A nanobody against a Bosea RNA polymerase alpha C-terminal domain protein

An arginine followed directly by a proline stands out in a long loop of the target, an RNA polymerase alpha subunit C-terminal domain-containing protein from Bosea. It offers a binder both a positive charge and a long stem to lean against. All structures and binding outcomes here come from computer prediction, not from measurement.

The target sequence: MPHRLPRVARNVLLHGRYAHVGGRSLKQRGQKLSEIAAAYSLGELLEEPGIGLTRAREIEAWLNLQGLGLRPAVPIAMTASAPANLGG

The starting nanobody: QVQLQESGGGLVQAGGSLRLSCTYSGQTLRRQVFGWFRQAPGKERETVATIYVISGITQYADAVKGRFTISRDNAKDTVYLEMNSLKPEDTAVYYCASSLWSGSSYIFDNWGQGTQVTVSS

Structure prediction before any mutation:
């Protein structure tokens, strides 16, 4: 299964609001697209020109295949898997 | 494999300030989010603040917005919580934690031992 983004999505990540997360050059940014994408929430992706829900969900799915996720819009809550009572 | 150690807690008067530190060591691969949590006596542990290590984006619980600041010094492997304008309601054990992506959400599965913060009136 290919792990490539469509060109529209790639261009948004290279030039959008979090492009700087990948570095100063397009080459550096191209090597860190997953880090750039992980900076976005879903709502923030939808604010980028040319990104509708279909494209935003494609970016999310591509990111998830790499073991990462979009930033949630609200603070991450403590999960049920967190230890509740540690001795010591 | 990540070890987390909190420090900087103590007793402080209302209106005062403290800075908590969380040093981390070991394997931090895919640890994209660090957070501060707190648990007051008889209450459930709650989120205070989180920081995304790659982007530097921060998020805060409403009760602490404007008073607390989370930050990270990547060179020192340390996450900080600067607490200003402290109130007696901020009294709690404060925990540092790190997260992994579970496939559907970020889960905080790695916790420090906690540091006590006591704010007297």
């Amino acid at each position: 299964m290919p792990h490539r983004l469509p060109r529209v999505a790639r261009n948004v990540l290279l030039h959008g609001r979090y492009a700087h997360v990948g570095g100063r050059s397009l080459k550096q940014r191209g090597q860190k697209l997953s880090e750039i994408a992980a900076a976005y929430s879903l709502g923030e992706l939808l604010e980028e020109p040319g990104i509708g829900l279909t494209r935003a969900r494609e970016i999310e799915a591509w990111l998830n295949l790499q073991g990462l996720g979009l930033r949630p819009a609200v603070p991450i809550a403590m999960t049920a898997s967190a230890p509740a009572n540690l001795g010591g | 494999q990540v070890q987390l150690q909190e420090s900087g807690g103590g007793l402080v008067q209302a209106g005062g300030s403290l800075r908590l530190s969380c040093t981390y060591s070991g394997q931090t691969l895919r640890r994209q989010v660090f957070g501060w949590f707190r648990q007051a006596p008889g209450k459930e542990r709650e989120t205070v603040a989180t920081i995304y290590v790659i982007s530097g984006i921060t998020q805060y619980a409403d009760a602490v917005k404007g008073r607390f600041t989370i930050s990270r010094d990547n060179a020192k492997d340390t996450v900080y919580l600067e607490m200003n304008s402290l109130k007696p309601e901020d009294t709690a054990v404060y925990y540092c934690a790190s997260s992994l992506w579970s496939g559907s959400s970020y889960i905080f599965d790695n916790w420090g031992q906690g540091t006590q913060v006591t704010v007297s009136s």

Numbering runs sequentially along each chain, not by an antibody scheme. That arginine is target R71, and the site extends to helical residues such as E35, A39 and N64. Substitutions are always in the binder, and each variant is built on and compared with the working design, the best so far.

What does Y52R do in CDR2? Predicted affinity falls. The tyrosine lies against target R71 and P72, whereas the arginine variant has no reliable pose. Trading a ring for a positive charge beside R71 is probably unfavorable, and the starting design stays.

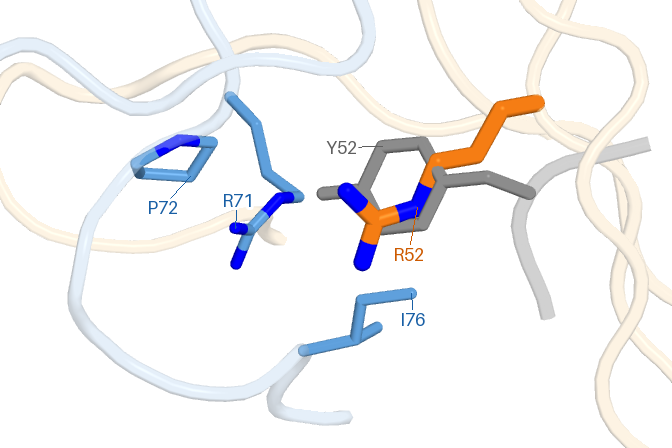
Y52R near target R71, P72 and I76, with the old side chain gray, the new one orange and target residues blue. Only one of the repeated predictions is pictured each time, with dashes for its possible hydrogen bonds; some don't hold up in repeat predictions, and the text doesn't count them.

How does I57V, also in CDR2, fare? The modelled interface is about as good as before. Isoleucine touches target Y18 and R71, and the shorter valine reaches only R71, so the Y18 contact seems dispensable. The working design keeps isoleucine.

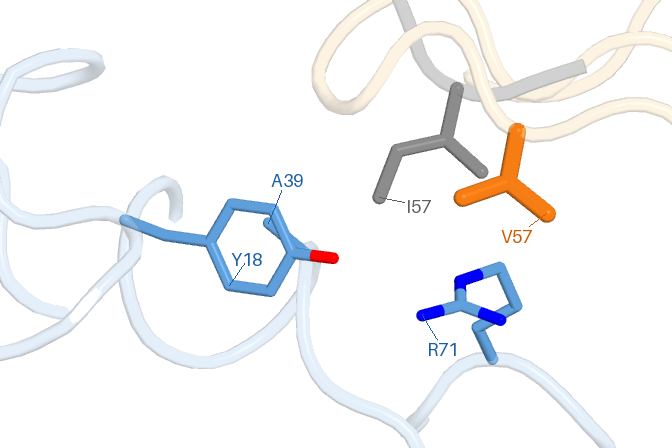
I57V with target Y18, A39 and R71.

What about the same trim nearby, I54V? It is predicted to be harmless. Both side chains meet target V21 and E35, suggesting that the extra carbon contributes little. The substitution is not adopted.

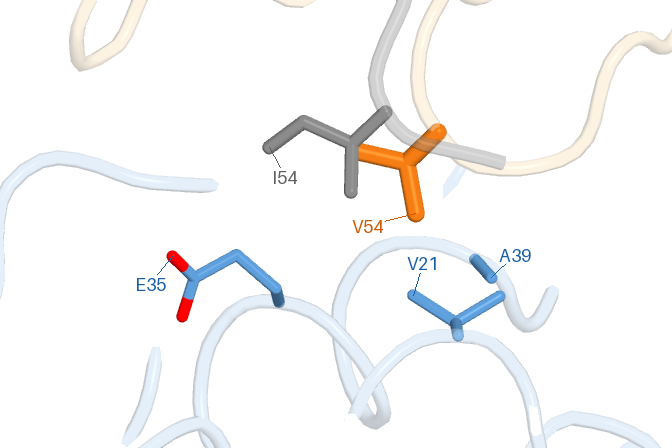
I54V with target V21, E35 and A39.

What follows from Y52W? Predicted affinity rises. The pose shifts, and tryptophan retains the contacts with target R71 and P72 while also reaching I76. Its broader ring plausibly covers more of this loop's nonpolar surface. Y52W enters the working design.

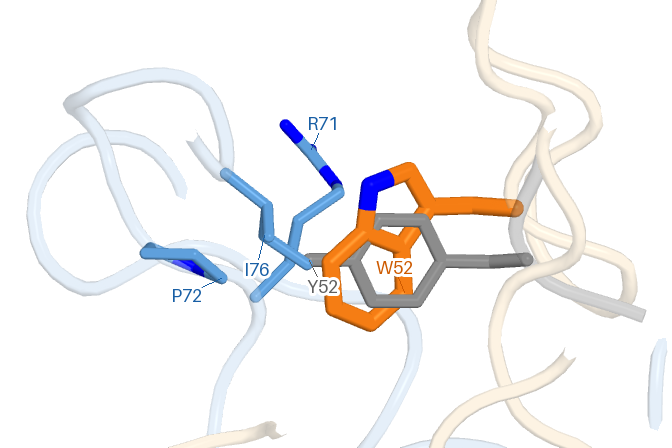
Y52W with target R71, P72 and I76.

How does R30K/I54A/W101F/F108L compare? The modelled interface improves, and all four are carried forward. In CDR1, K30 preserves arginine's hydrogen bond to the target's Q66 backbone and its contact with L68. Binder A54 touches target A39 instead of V21 and E35. In CDR3, F101 still covers target N64 and G67 through G69, and L108 still meets I76.

The pose moves, and binder Q32, T47 and Y106 gain hydrogen bonds to the backbone of target G69, I76 and L70, respectively. Smaller side chains may let the loop settle closer, but no single substitution can be credited.

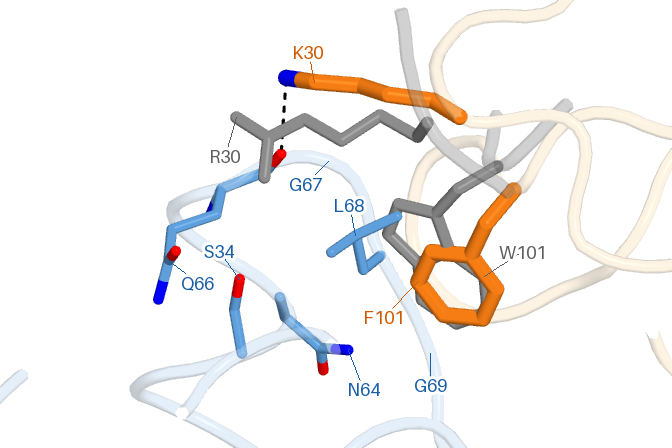
W101F and R30K with target N64, Q66, G67, L68 and G69.

What is the effect of L29S/S99G/F101Y? The set is predicted to be helpful and joins the working design. Positions 29 in CDR1 and 99 in CDR3 have no lasting target contact before or after. Y101 keeps phenylalanine's contacts and adds a hydrogen bond to target N64, as its hydroxyl allows.

Binder A54, S55 and I57 also pick up target E35, V21 and Y18, respectively, while K30 loses its hold and Q32 its backbone bond. The N64 bond is an appealing explanation, though the other two substitutions could act through loop shape.

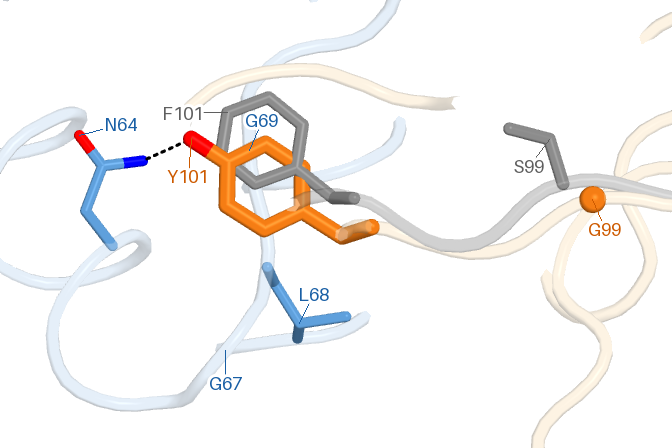
F101Y and S99G with target N64, G67, L68 and G69.

Where does S55N/Y101R/Y106H/L108I lead? Predicted affinity falls sharply, and no dependable pose emerges. In the working design, S55 touches target V21 and A39, Y101 bonds to N64, Y106 bonds to the G69 backbone while touching P72 and I76, and L108 meets I76. Replacing both CDR3 tyrosines may strip away too much ring surface, but the blame cannot be divided among the four. None is kept.

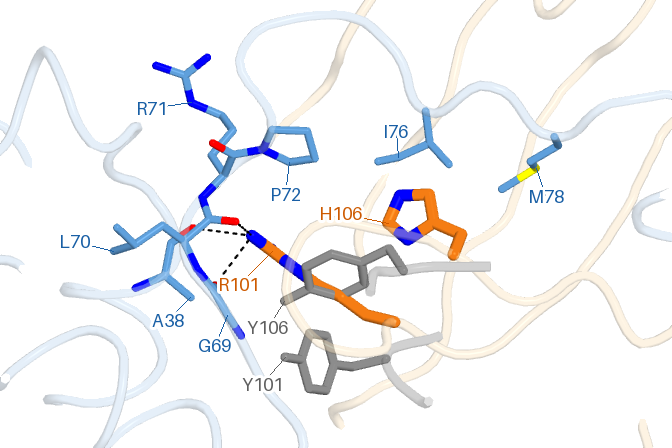
Y101R and Y106H with target G69, L70, R71, P72 and I76.

What happens with A54Y? The modelled interface improves. Alanine touches only target E35, while tyrosine spreads across V21, E35, A38 and A39, apparently filling unused room on this helical patch. As the pose shifts, binder Q32 and Y106 regain backbone bonds to target G69 and L70, although I57 loses Y18 and A39. Y54 is carried forward.

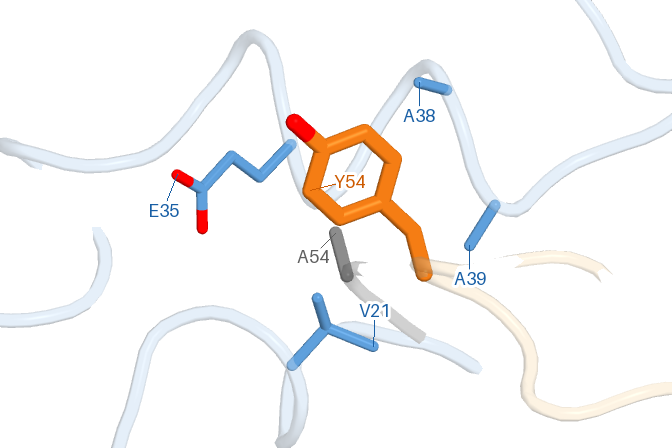
A54Y with target V21, E35, A38 and A39.

And next door, S55R? It is predicted to be very harmful. Serine now sits against target Y18 and A39 and hydrogen-bonds to R71, while the arginine variant cannot be placed with confidence. A long, positive side chain may be crowded here or repelled by R71. Serine stays.

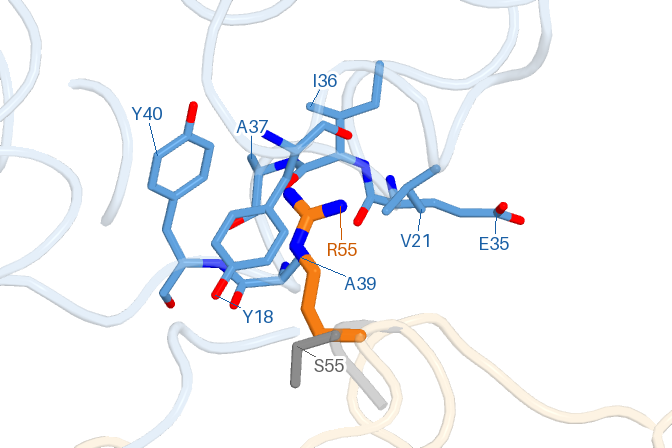
S55R laid onto the earlier design's pose, with target Y18, V21, E35 and A39.

What comes of K30W/W52E/Y106S? The modelled interface deteriorates severely, leaving no trustworthy pose, and the set is dropped. K30 only grazes the target, but W52 covers target R71, P72 and I76, and Y106 bonds to the G69 and L70 backbone. Losing these two rings is the likeliest cause, though it is not isolated. Any attraction between the glutamate and R71 fails to rescue the variant.

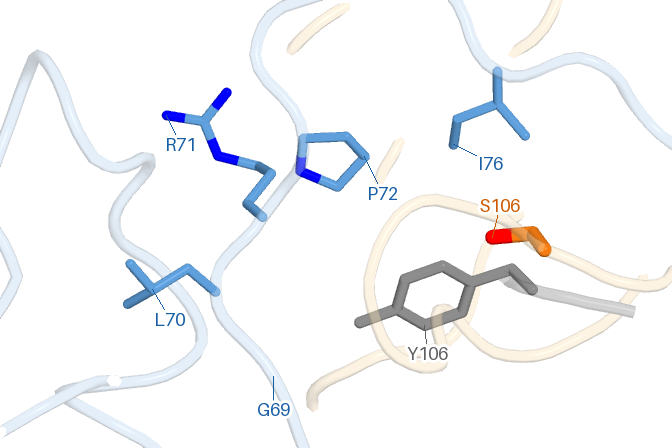
Y106S with target G69, L70, R71, P72 and I76.

How does T28I/W52Y/Y101F turn out? Predicted affinity falls steeply. Position 28 in CDR1 makes no steady contact with either side chain. Y52 no longer reaches target I76, and F101 loses N64 and L68, touching G69 and P72 instead. In the shifted pose, binder Q32 also lets go of target L68 and G69. This fits the earlier gains with W52 and Y101, without showing which reversal costs more. The working design stands.

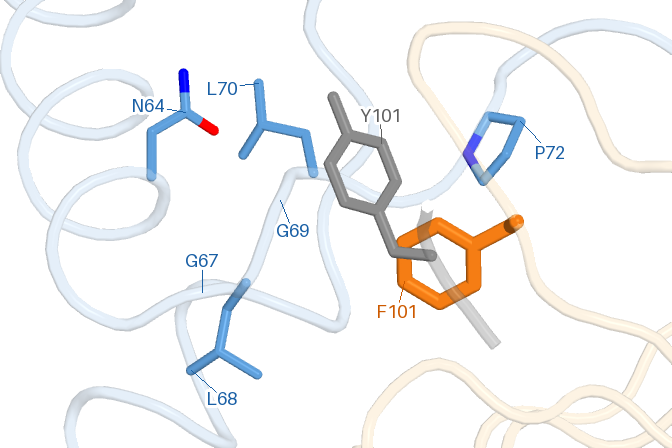
Y101F with target N64, G67, L68, G69 and P72.

What does I57Q change? Predicted affinity holds about level. Glutamine rests against target R71 just as isoleucine does. Together with the valine result, this suggests that the position accepts polar and nonpolar side chains of moderate size. I57 remains.

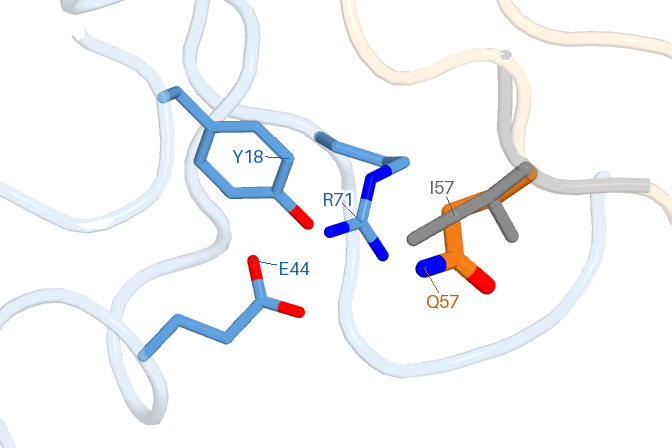
I57Q with target Y18, E44 and R71.

What about Q59F, further along CDR2? The modelled interface deteriorates greatly. Glutamine lies against target P75, and the phenylalanine variant finds no convincing pose. Aromatic rings often pair well with proline, so that contact alone does not explain the result. A rigid ring may not fit, or the amide may be needed near the target backbone. Q59 is retained.

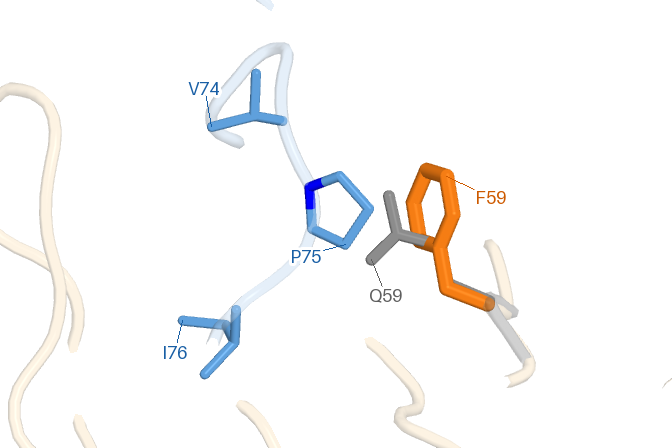
Q59F laid onto the earlier design's pose, with target V74, P75 and I76.

What is the result of Y54H? Predicted affinity rises. Histidine gives up tyrosine's contacts with target V21, A38 and A39 but forms a hydrogen bond to E35. The pose adjusts: binder I57 regains target Y18 and A39, and Q59 bonds to the P72 backbone, while the Q32 bond to G69 and the Y106 bond to L70 disappear. A well-placed partner for the glutamate, with the accompanying shift, seems to outweigh broader coverage. H54 joins the working design.

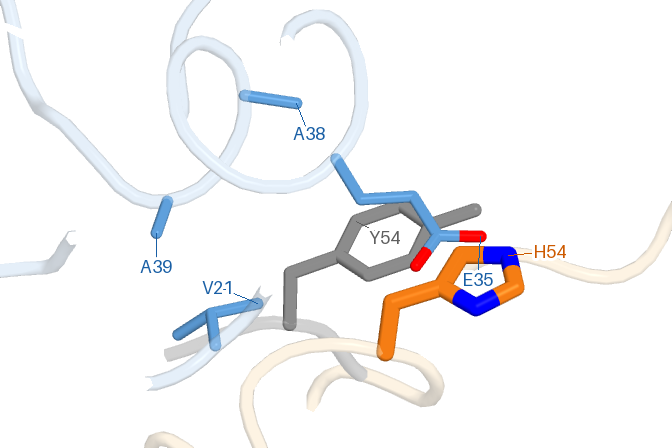
Y54H with target V21, E35, A38 and A39.

How does V33L in CDR1 do? It is predicted to be harmless. Either side chain touches target I76, and binder Y106 also meets I76 in the variant. The extra bulk brings no evident benefit, so valine stays.

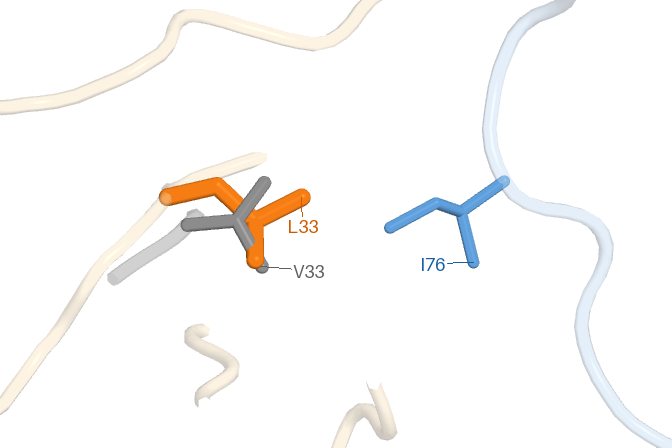
V33L with target I76.

What happens with S55K? Predicted affinity falls a long way. Serine sits against target A39, and the lysine variant yields no reliable pose. This echoes S55R and suggests limited room, though size and charge cannot be separated because both replacements are long and positive. S55 is kept.

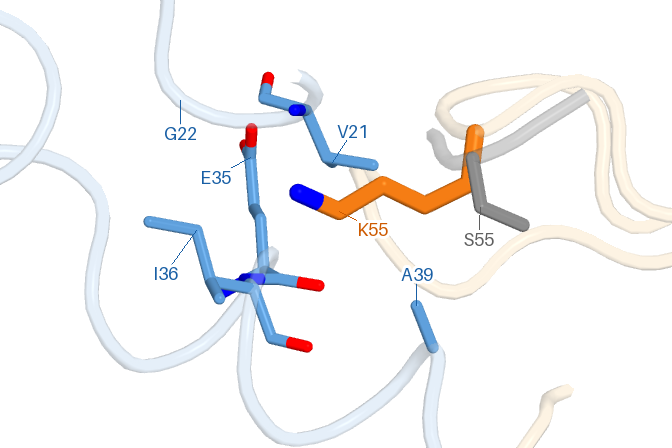
S55K laid onto the earlier design's pose, with target V21, E35, I36 and A39.

The best design overall is the one reached with Y54H, carrying L29S/R30K/Y52W/I54H/S99G/W101Y/F108L. It is predicted to bind far better than the start, with a confidently modelled interface.

Its sequence: QVQLQESGGGLVQAGGSLRLSCTYSGQTSKRQVFGWFRQAPGKERETVATIWVHSGITQYADAVKGRFTISRDNAKDTVYLEMNSLKPEDTAVYYCASGLYSGSSYILDNWGQGTQVTVSS

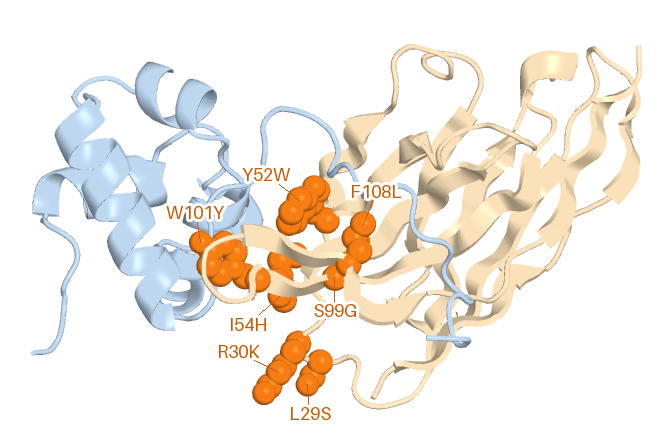
The whole final complex, with the target pale blue, the binder pale orange and side chains that differ from the start as orange spheres.

For this target, the predictions favor aromatic cover along the loop and hydrogen bonds at chosen points. Binder position 52 does best with tryptophan across target R71, P72 and I76. Position 54 does best with histidine bonded to target E35. Tyrosines at 101 and 106, bonded to target N64 and the G69 backbone, also appear important, although that evidence comes from combined substitutions.

The predictions also favor a small serine at binder position 55, against target A39, and glutamine at 59, which finally bonds to the backbone of target P72 and A73. Nonpolar side chains at 33 and 108 meet target I76, binder framework residues F37, R45 and W111 surround target M78, and position 57 tolerates modest changes. The choices to avoid are arginine at 52, arginine or lysine at 55, phenylalanine at 59, and combinations that remove or shrink several of the rings facing the loop.